Q: The target is a DUF2442 domain-containing protein: MSITVINKSSLAKDIWFDDNKMFILLEDGRELGIPLEWFPRLRKSTKEELSKWRLIGDGEGIHWDSLDEDILVGALL
The starting antibody Fv is: VH: QVQLVQSGAEVKKPGASVKVSCKAFGYTFFYNAIHWVRQAPGQGLEWVGWIRAEDGTTKYAQKFQGRVTMTRDTSISTAYMELSRLRSDDTAVYYCARKLWSIPYSEEYVWGQGTMVTVSS VL: DIQMTQSPSSVSASVGDRVTIACRASQDIKYNLNWYQQRPGKAPQLLIYAADDLGSGVPSRFSGSGSGTDFTLTINSLQPEDFATYYCQQDGYSLWTFGGGTKLEIK

Co-folded model of the target and the binder:
Amino acid sequence: MSITVINKSSLAKDIWFDDNKMFILLEDGRELGIPLEWFPRLRKSTKEELSKWRLIGDGEGIHWDSLDEDILVGALL
Amino acid sequence: QVQLVQSGAEVKKPGASVKVSCKAFGYTFFYNAIHWVRQAPGQGLEWVGWIRAEDGTTKYAQKFQGRVTMTRDTSISTAYMELSRLRSDDTAVYYCARKLWSIPYSEEYVWGQGTMVTVSS
Amino acid sequence: DIQMTQSPSSVSASVGDRVTIACRASQDIKYNLNWYQQRPGKAPQLLIYAADDLGSGVPSRFSGSGSGTDFTLTINSLQPEDFATYYCQQDGYSLWTFGGGTKLEIK
């Protein structure tokens, strides 16, 4: 019996939302479900504003120009 | 711990230029914007502009367009603000500041210690 | 550009008092409003972000309210260490604008 080493990656590659959560697809195949309530600037935003995200650092972070919000993906794990 | 350390005080004559540095310690420099804010003696805070460390994109307050240049050197985690054609009313403490990565239910900003720039003949 | 009008420019109050400070934006800034405290000789420190959320380590006697164009900072049960100047600041639209400041003096 051997233990398989899993190649984890905290890099995001896609982001989407429902009414209460932000979902982050990581490059290693994991999905994170993050409550919008954790980030007041996101919680207070419209879906249109939330959709205007971009990745920074090749997926290490998520940035919203209009909200002045920066989230480090690795810190959410 | 995250720190912003600025270059020392400067005394300049009208018409000269000044370049203030802001070196970041304690985390990855490449992503977040560095803001510059000044405060003349006895006066309020005045935003000068920002530079995005990741790609060097800048935005300047309209008042400073044409006189300010912000740059960064990611290899030494340092941002710079250069103000040209100095006048006596540019005398102020110049701060750099940045927002840290947001954490749940919390935001934090880090400010440099300030750099006094005195413009006098 | 967006203008931020802050009032009053100064206020004198006693320890234990409730103090309110107003800030008005020249256009709708939604919830993109921060409050800072600045002690003499020190850099500003964040108190409130997103109009009504406390910054890291900020005592609960500070609170913010408002949205759109009209905002208020409230200090409940004023303490001696609250002597400082307070600034509102909008951070929407990819730029910062500060209010003129309110100097709080403890009598």
How does it sit on the target?

A: The structures and binding effects here are a model's predictions, plausible but unmeasured. HC and LC mark the binder's heavy and light chains, each numbered sequentially, and residues with neither prefix belong to the target.

HC CDR-H3 lies across strand residues I56 and D70 to L72 and reaches W38 and F39. HC CDR-H1 and CDR-H2 meet the stretch from R54 to E60. Acidic side chains, mostly from the LC, face the basic helix residues R41, R43 and K44. This design is our reference until a variant improves on it.

Q: HC Y31 rests on I56, G57 and E60, hydrogen-bonding to E60. HC S102 touches F39 and bonds to E69 and the D70 backbone. Does HC Y31R + HC S102K bind less well than the reference?

A: Yes, it is predicted to bind less well. HC R31 keeps I56 and reaches H63 and D70, but leaves G57 and E60. HC K102 forms a salt bridge with E69, yet lies near the positive R41. Either that repulsion or the lost aromatic packing could be responsible.

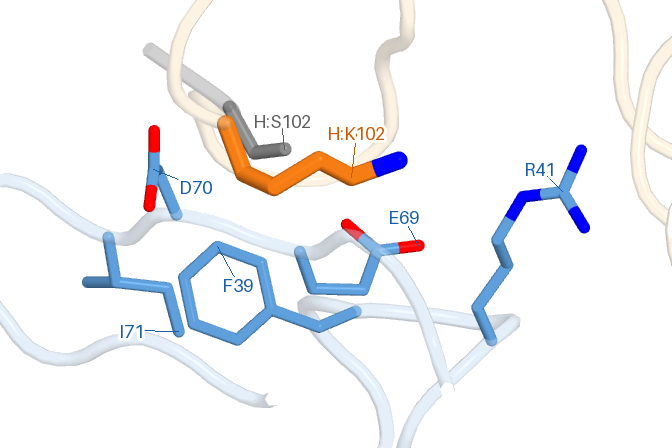
HC S102K, with the old side chain in gray, the new one in orange, and target F39, R41, E69, D70 and I71 in blue. Only one of the repeated predictions is pictured each time, with dashes for its possible hydrogen bonds; the discussion ignores those that don't recur across predictions.

Q: HC P104 sits against W38 and F39, and LC D52 pairs with K44. Which binds more tightly, HC P104V + LC D52W or the reference?

A: The reference does, in the model. The valine holds only W38, and the tryptophan lies against K44 without complementing its charge. Both losses may contribute.

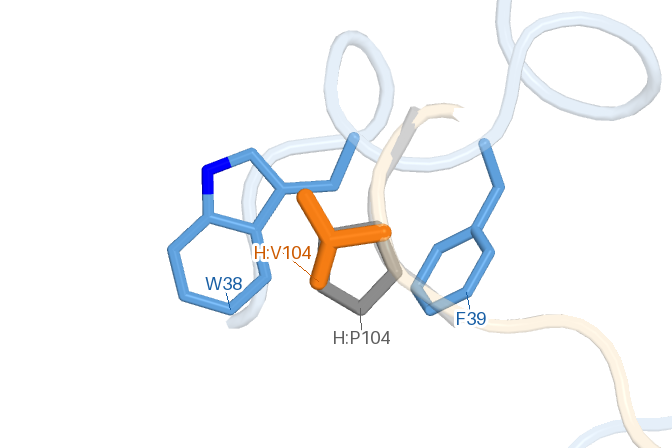
HC P104V beside target W38 and F39.

Q: HC E54 forms a salt bridge with R54, touches I56 and bonds to the G57 backbone. HC Y109 only grazes R41 and D68. Is HC E54F + HC Y109F worth pursuing?

A: No, its predicted binding is far worse. HC F54 rests on I56 and G57 without the polar bonds, and HC F109 makes no lasting contact. The binder shifts, with HC W101 leaving I56 and G61 for F39. The glutamate may help position the binder, though the two swaps can't be separated.

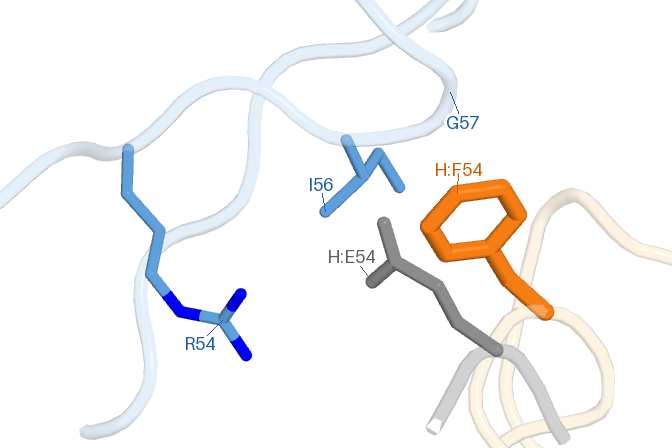
HC E54F with target R54, I56 and G57.

Q: Return to HC P104, against W38 and F39. Briefly, how does HC P104F alone change binding?

A: It erodes predicted binding. Like valine, phenylalanine keeps W38 and loses F39. Proline's compact ring and restricted backbone probably fit this spot in a way that hydrophobicity alone cannot.

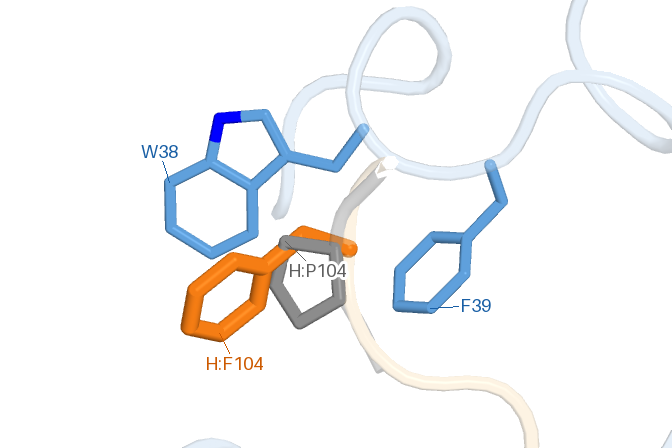
HC P104F beside target W38 and F39.

Q: I only have budget for variants that improve binding. HC W101 covers I56, G61, D70, I71 and L72. Does HC W101F qualify?

A: It doesn't; computed binding is flat. Phenylalanine gives up G61 but keeps the rest, so a smaller nonpolar ring seems sufficient for this largely hydrophobic patch.

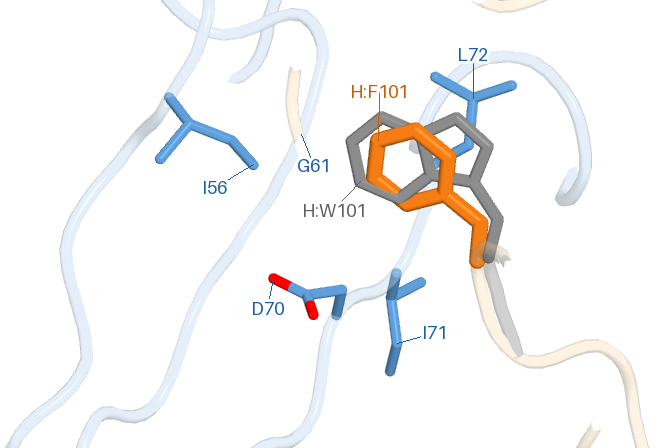
HC W101F among target I56, G61, D70, I71 and L72.

Q: HC Y105 leans on E37 and W38, with a backbone-to-backbone hydrogen bond to W38. Could HC Y105F weaken the interaction?

A: Unlikely; it is expected to stay similar. The ring contacts and backbone bond persist, suggesting that the hydroxyl adds little.

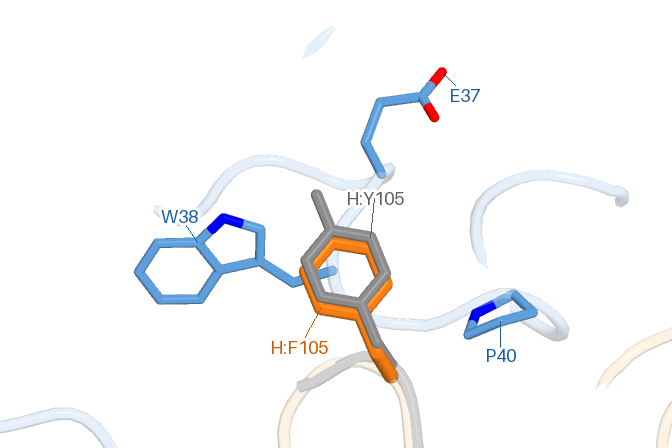
HC Y105F with target E37, W38 and P40.

Q: HC E54 engages R54, I56 and G57, while the framework residue LC Y49 rests on P40. Does HC E54L + LC Y49R bind less well than the reference?

A: Yes, far less well by prediction. The model finds no reliable placement, so there are no new contacts to interpret. Removing an acid near R54 and adding a positive charge near the basic helix are both plausible causes.

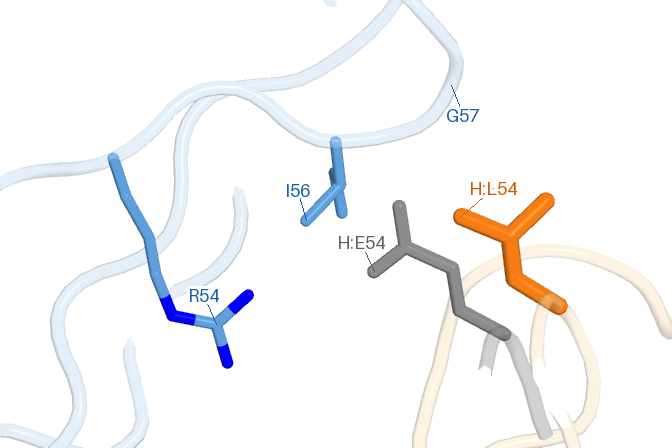
HC E54L with target R54, I56 and G57.

Q: HC N32 hydrogen-bonds to D70, and LC Y49 has that P40 contact. Compare HC N32P + LC Y49R with the reference: which binds more tightly?

A: The reference, by a wide predicted margin. HC P32 has no stable contact, and LC R49 merely brushes P40 and R41. HC CDR-H2 also loses its salt bridges to R54 and D65. Proline may distort its loop, and arginine may suit the basic helix poorly. Both variants with LC Y49R fare badly, but neither isolates it.

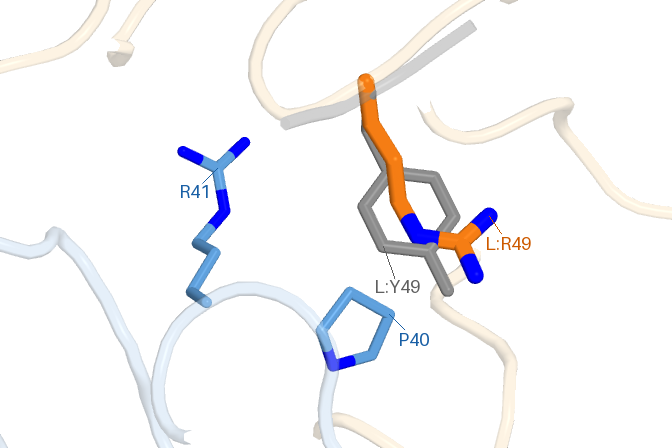
LC Y49R beside target P40 and R41.

Q: HC W101 spans the patch around I56 and L72, and LC Y31 lies along K44. Is HC W101Y + LC Y31D worth pursuing?

A: No, it is modelled to bind worse. HC Y101 retains only D70 and L72. LC D31 touches K44 without forming a salt bridge, and LC D53 loses its bridge to R43. Since phenylalanine is tolerated at HC 101, tyrosine's hydroxyl may be unwelcome there, though the LC swap could also be responsible.

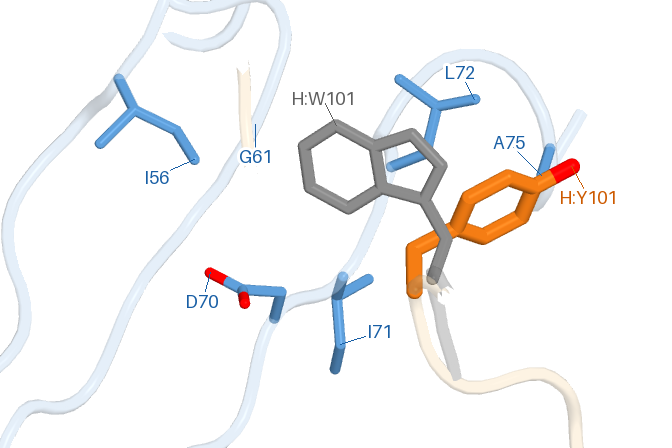
HC W101Y among target I56, G61, D70, I71, L72 and A75.

Q: Near HC W101 on that patch, HC I103 only skims W38 and F39. How does HC W101F + HC I103T change binding?

A: It boosts predicted binding, and both swaps enter the reference. HC F101 holds I56, D70, I71 and L72, while HC T103 remains at the fringe. HC W101F alone is neutral, which points to the threonine or the combination. The contacts don't explain the gain, especially as the salt bridges from HC R52 to D65 and HC E54 to R54 disappear.

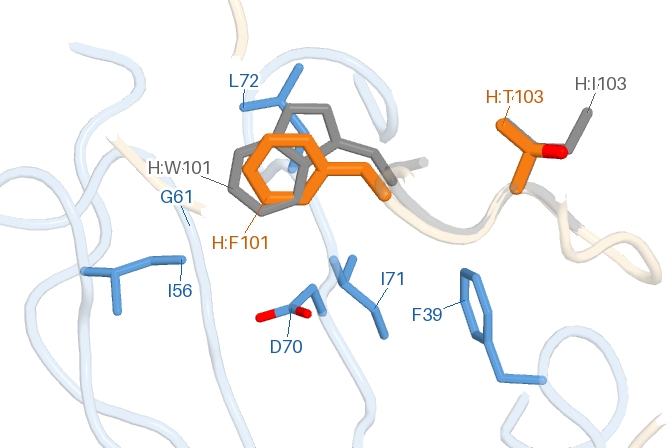
HC W101F + HC I103T with target F39, I56, G61, D70, I71 and L72.

Q: LC S94 hardly reaches D65. Does LC S94R earn a place in my budget for improved binders?

A: It doesn't; predicted binding is level. The arginine bridges to D65 and touches and hydrogen-bonds to H63, but it also approaches R54. Repulsion may cancel what the new bonds offer.

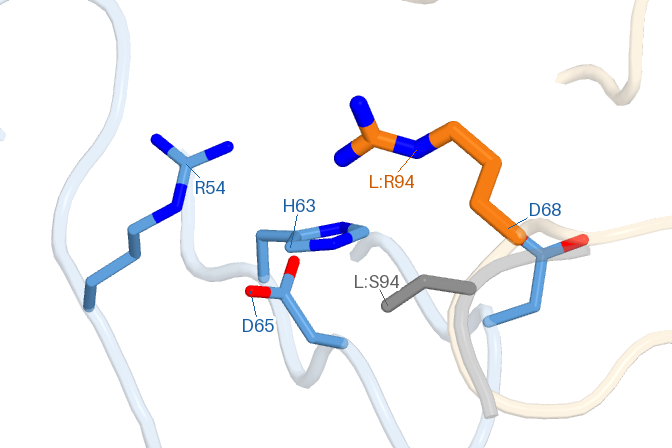
LC S94R with target R54, H63, D65 and D68.

Q: LC G92 makes only glancing contact with S66. Could LC G92R weaken the interaction?

A: Unlikely; it is predicted to strengthen it, and it joins HC W101F + HC I103T in the reference. LC R92 takes over the E49 salt bridge from LC K30. Nearby, LC N32 gains a hydrogen bond to the L67 backbone, LC Y93 settles on D65, and LC S94 bonds to D68. Since one bridge replaces another, the benefit may come from this closer seating of the LC loops.

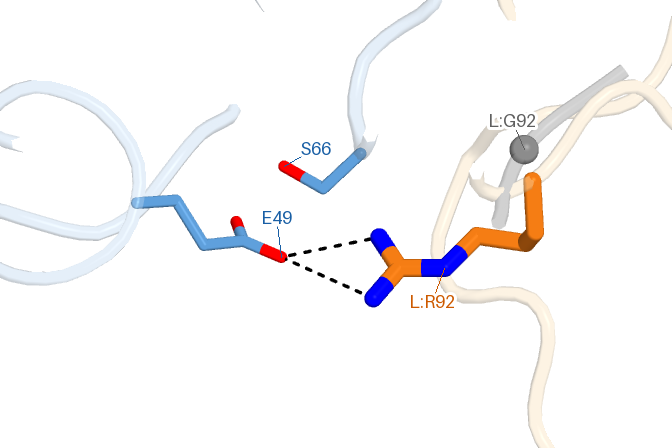
LC G92R with target E49 and S66.

Q: HC Y105 still meets E37 and W38, and LC Y31 meets K44. Does HC Y105F + LC Y31H bind less well than this reference?

A: No, about as well, according to the model. Both new rings keep the old contacts, which probably explains the tolerance. LC K30 slips off E49 at no evident cost.

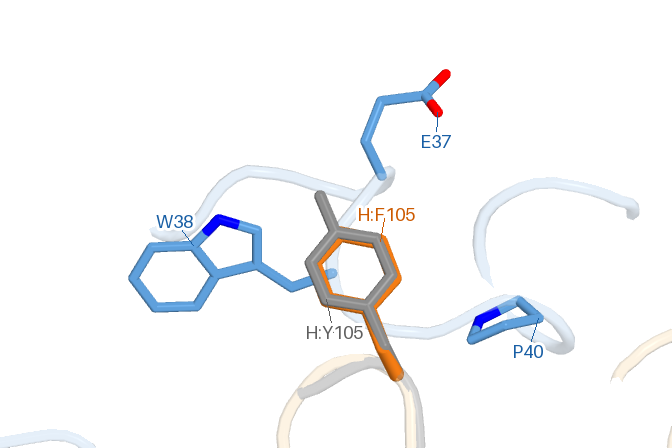
HC Y105F beside target E37, W38 and P40.

Q: HC E107 lies against R41 and forms a salt bridge with it, though close to the acidic E69. LC W96 grazes D68. Which binds more tightly, HC E107Y + LC W96Y or the reference?

A: The reference is predicted to. Both tyrosines hydrogen-bond to D68, HC Y107 also bonds to R41, and HC K99 trades its D68 backbone bond for a bridge to D70. The likeliest reading is that these additions cannot replace the charge pairing with R41, although the LC swap may share the blame.

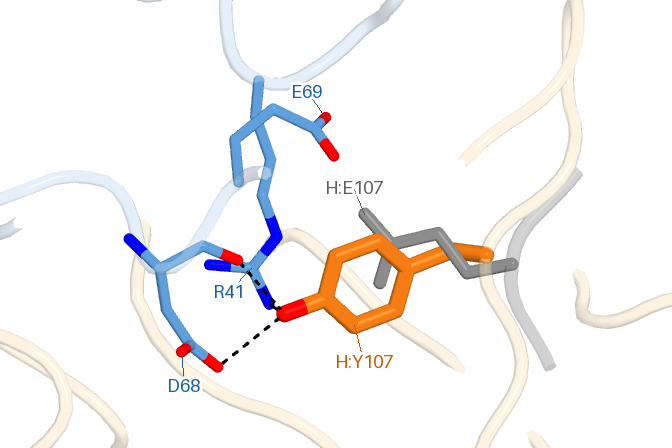
HC E107Y with target R41, D68 and E69.

Q: With HC Y105 on E37 and W38 in the current reference, is HC Y105F alone worth pursuing?

A: Not for binding, which is computed to be unchanged. The packing and backbone bond survive here too, so the hydroxyl again looks dispensable.

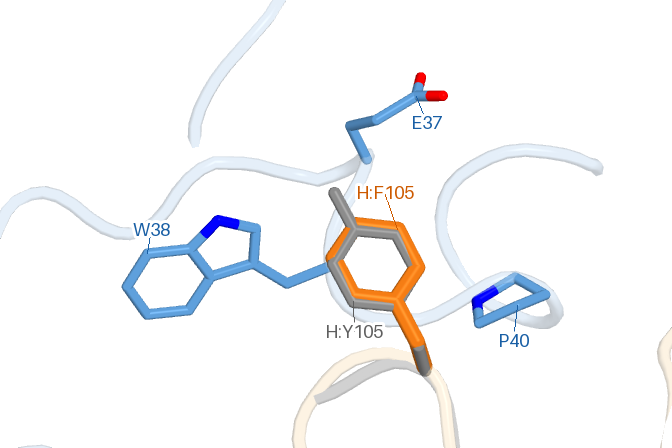
HC Y105F near target E37, W38 and P40.

Q: LC S94 now bonds to D68 and, backbone to backbone, to D65. HC Y105 has its E37 and W38 contacts. What does HC Y105F + LC S94R do to binding?

A: It leaves predicted binding as is. HC F105 behaves as before. LC R94 bonds to H63 and rests on D68, but gives up the serine's bonds and sits near R54, apparently an even trade.

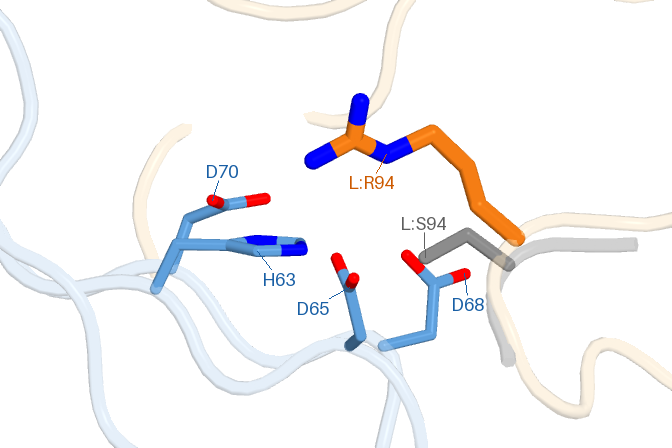
LC S94R with target H63, D65, D68 and D70.

Q: LC Y31 touches K44, and LC S94 bonds to D65 and D68. If I pay only for improvements, does LC Y31H + LC S94R qualify?

A: It doesn't; modelled binding is flat. The histidine keeps K44, while the arginine contacts H63 and D68 and forms a salt bridge with D70. The lost serine bonds and the nearness of R54 may offset that bridge.

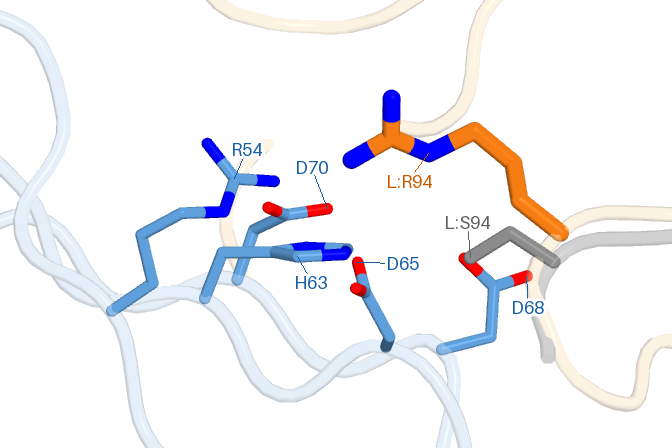
LC S94R among target R54, H63, D65, D68 and D70.

Q: Which design comes out best overall?

A: The one carrying HC W101F + HC I103T + LC G92R. It is predicted to bind better than the start, with a confidently modelled interface: VH: QVQLVQSGAEVKKPGASVKVSCKAFGYTFFYNAIHWVRQAPGQGLEWVGWIRAEDGTTKYAQKFQGRVTMTRDTSISTAYMELSRLRSDDTAVYYCARKLFSTPYSEEYVWGQGTMVTVSS VL: DIQMTQSPSSVSASVGDRVTIACRASQDIKYNLNWYQQRPGKAPQLLIYAADDLGSGVPSRFSGSGSGTDFTLTINSLQPEDFATYYCQQDRYSLWTFGGGTKLEIK

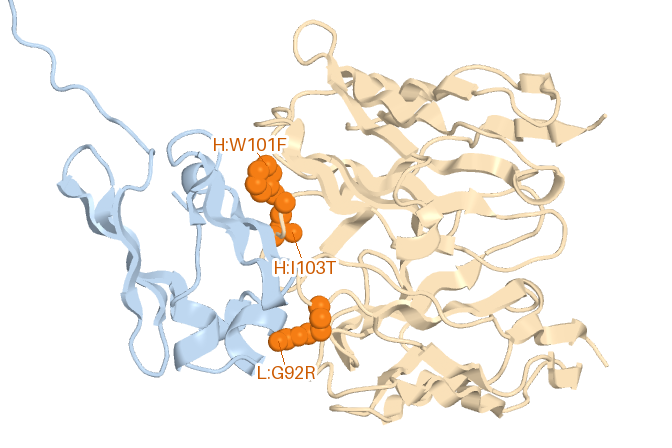
The whole final complex, with the target in pale blue, the binder in pale orange, and side chains that differ from the start as orange spheres.

Q: What does this target want from a binder?

A: The predictions favor a nonpolar aromatic ring at HC 101 over I56, I71 and L72, with phenylalanine doing best alongside threonine at HC 103. They favor proline at HC 104 against W38 and F39, and accept tyrosine or phenylalanine at HC 105. Arginine at LC 92 suits E49, with the neighboring LC residues lying along D65 to D68. LC 31 accepts tyrosine or histidine, and arginine at LC 94 brings new contacts but no predicted gain.

Less certainly, because the evidence comes from paired swaps, they favor keeping acids at HC 107 and LC 52 opposite R41 and K44, along with HC Y31, HC N32, HC E54, the small HC S102 and LC Y49. They argue against hydrophobic replacements at HC 54, proline at HC 32, tyrosine at HC 101, and added positive charge near R41.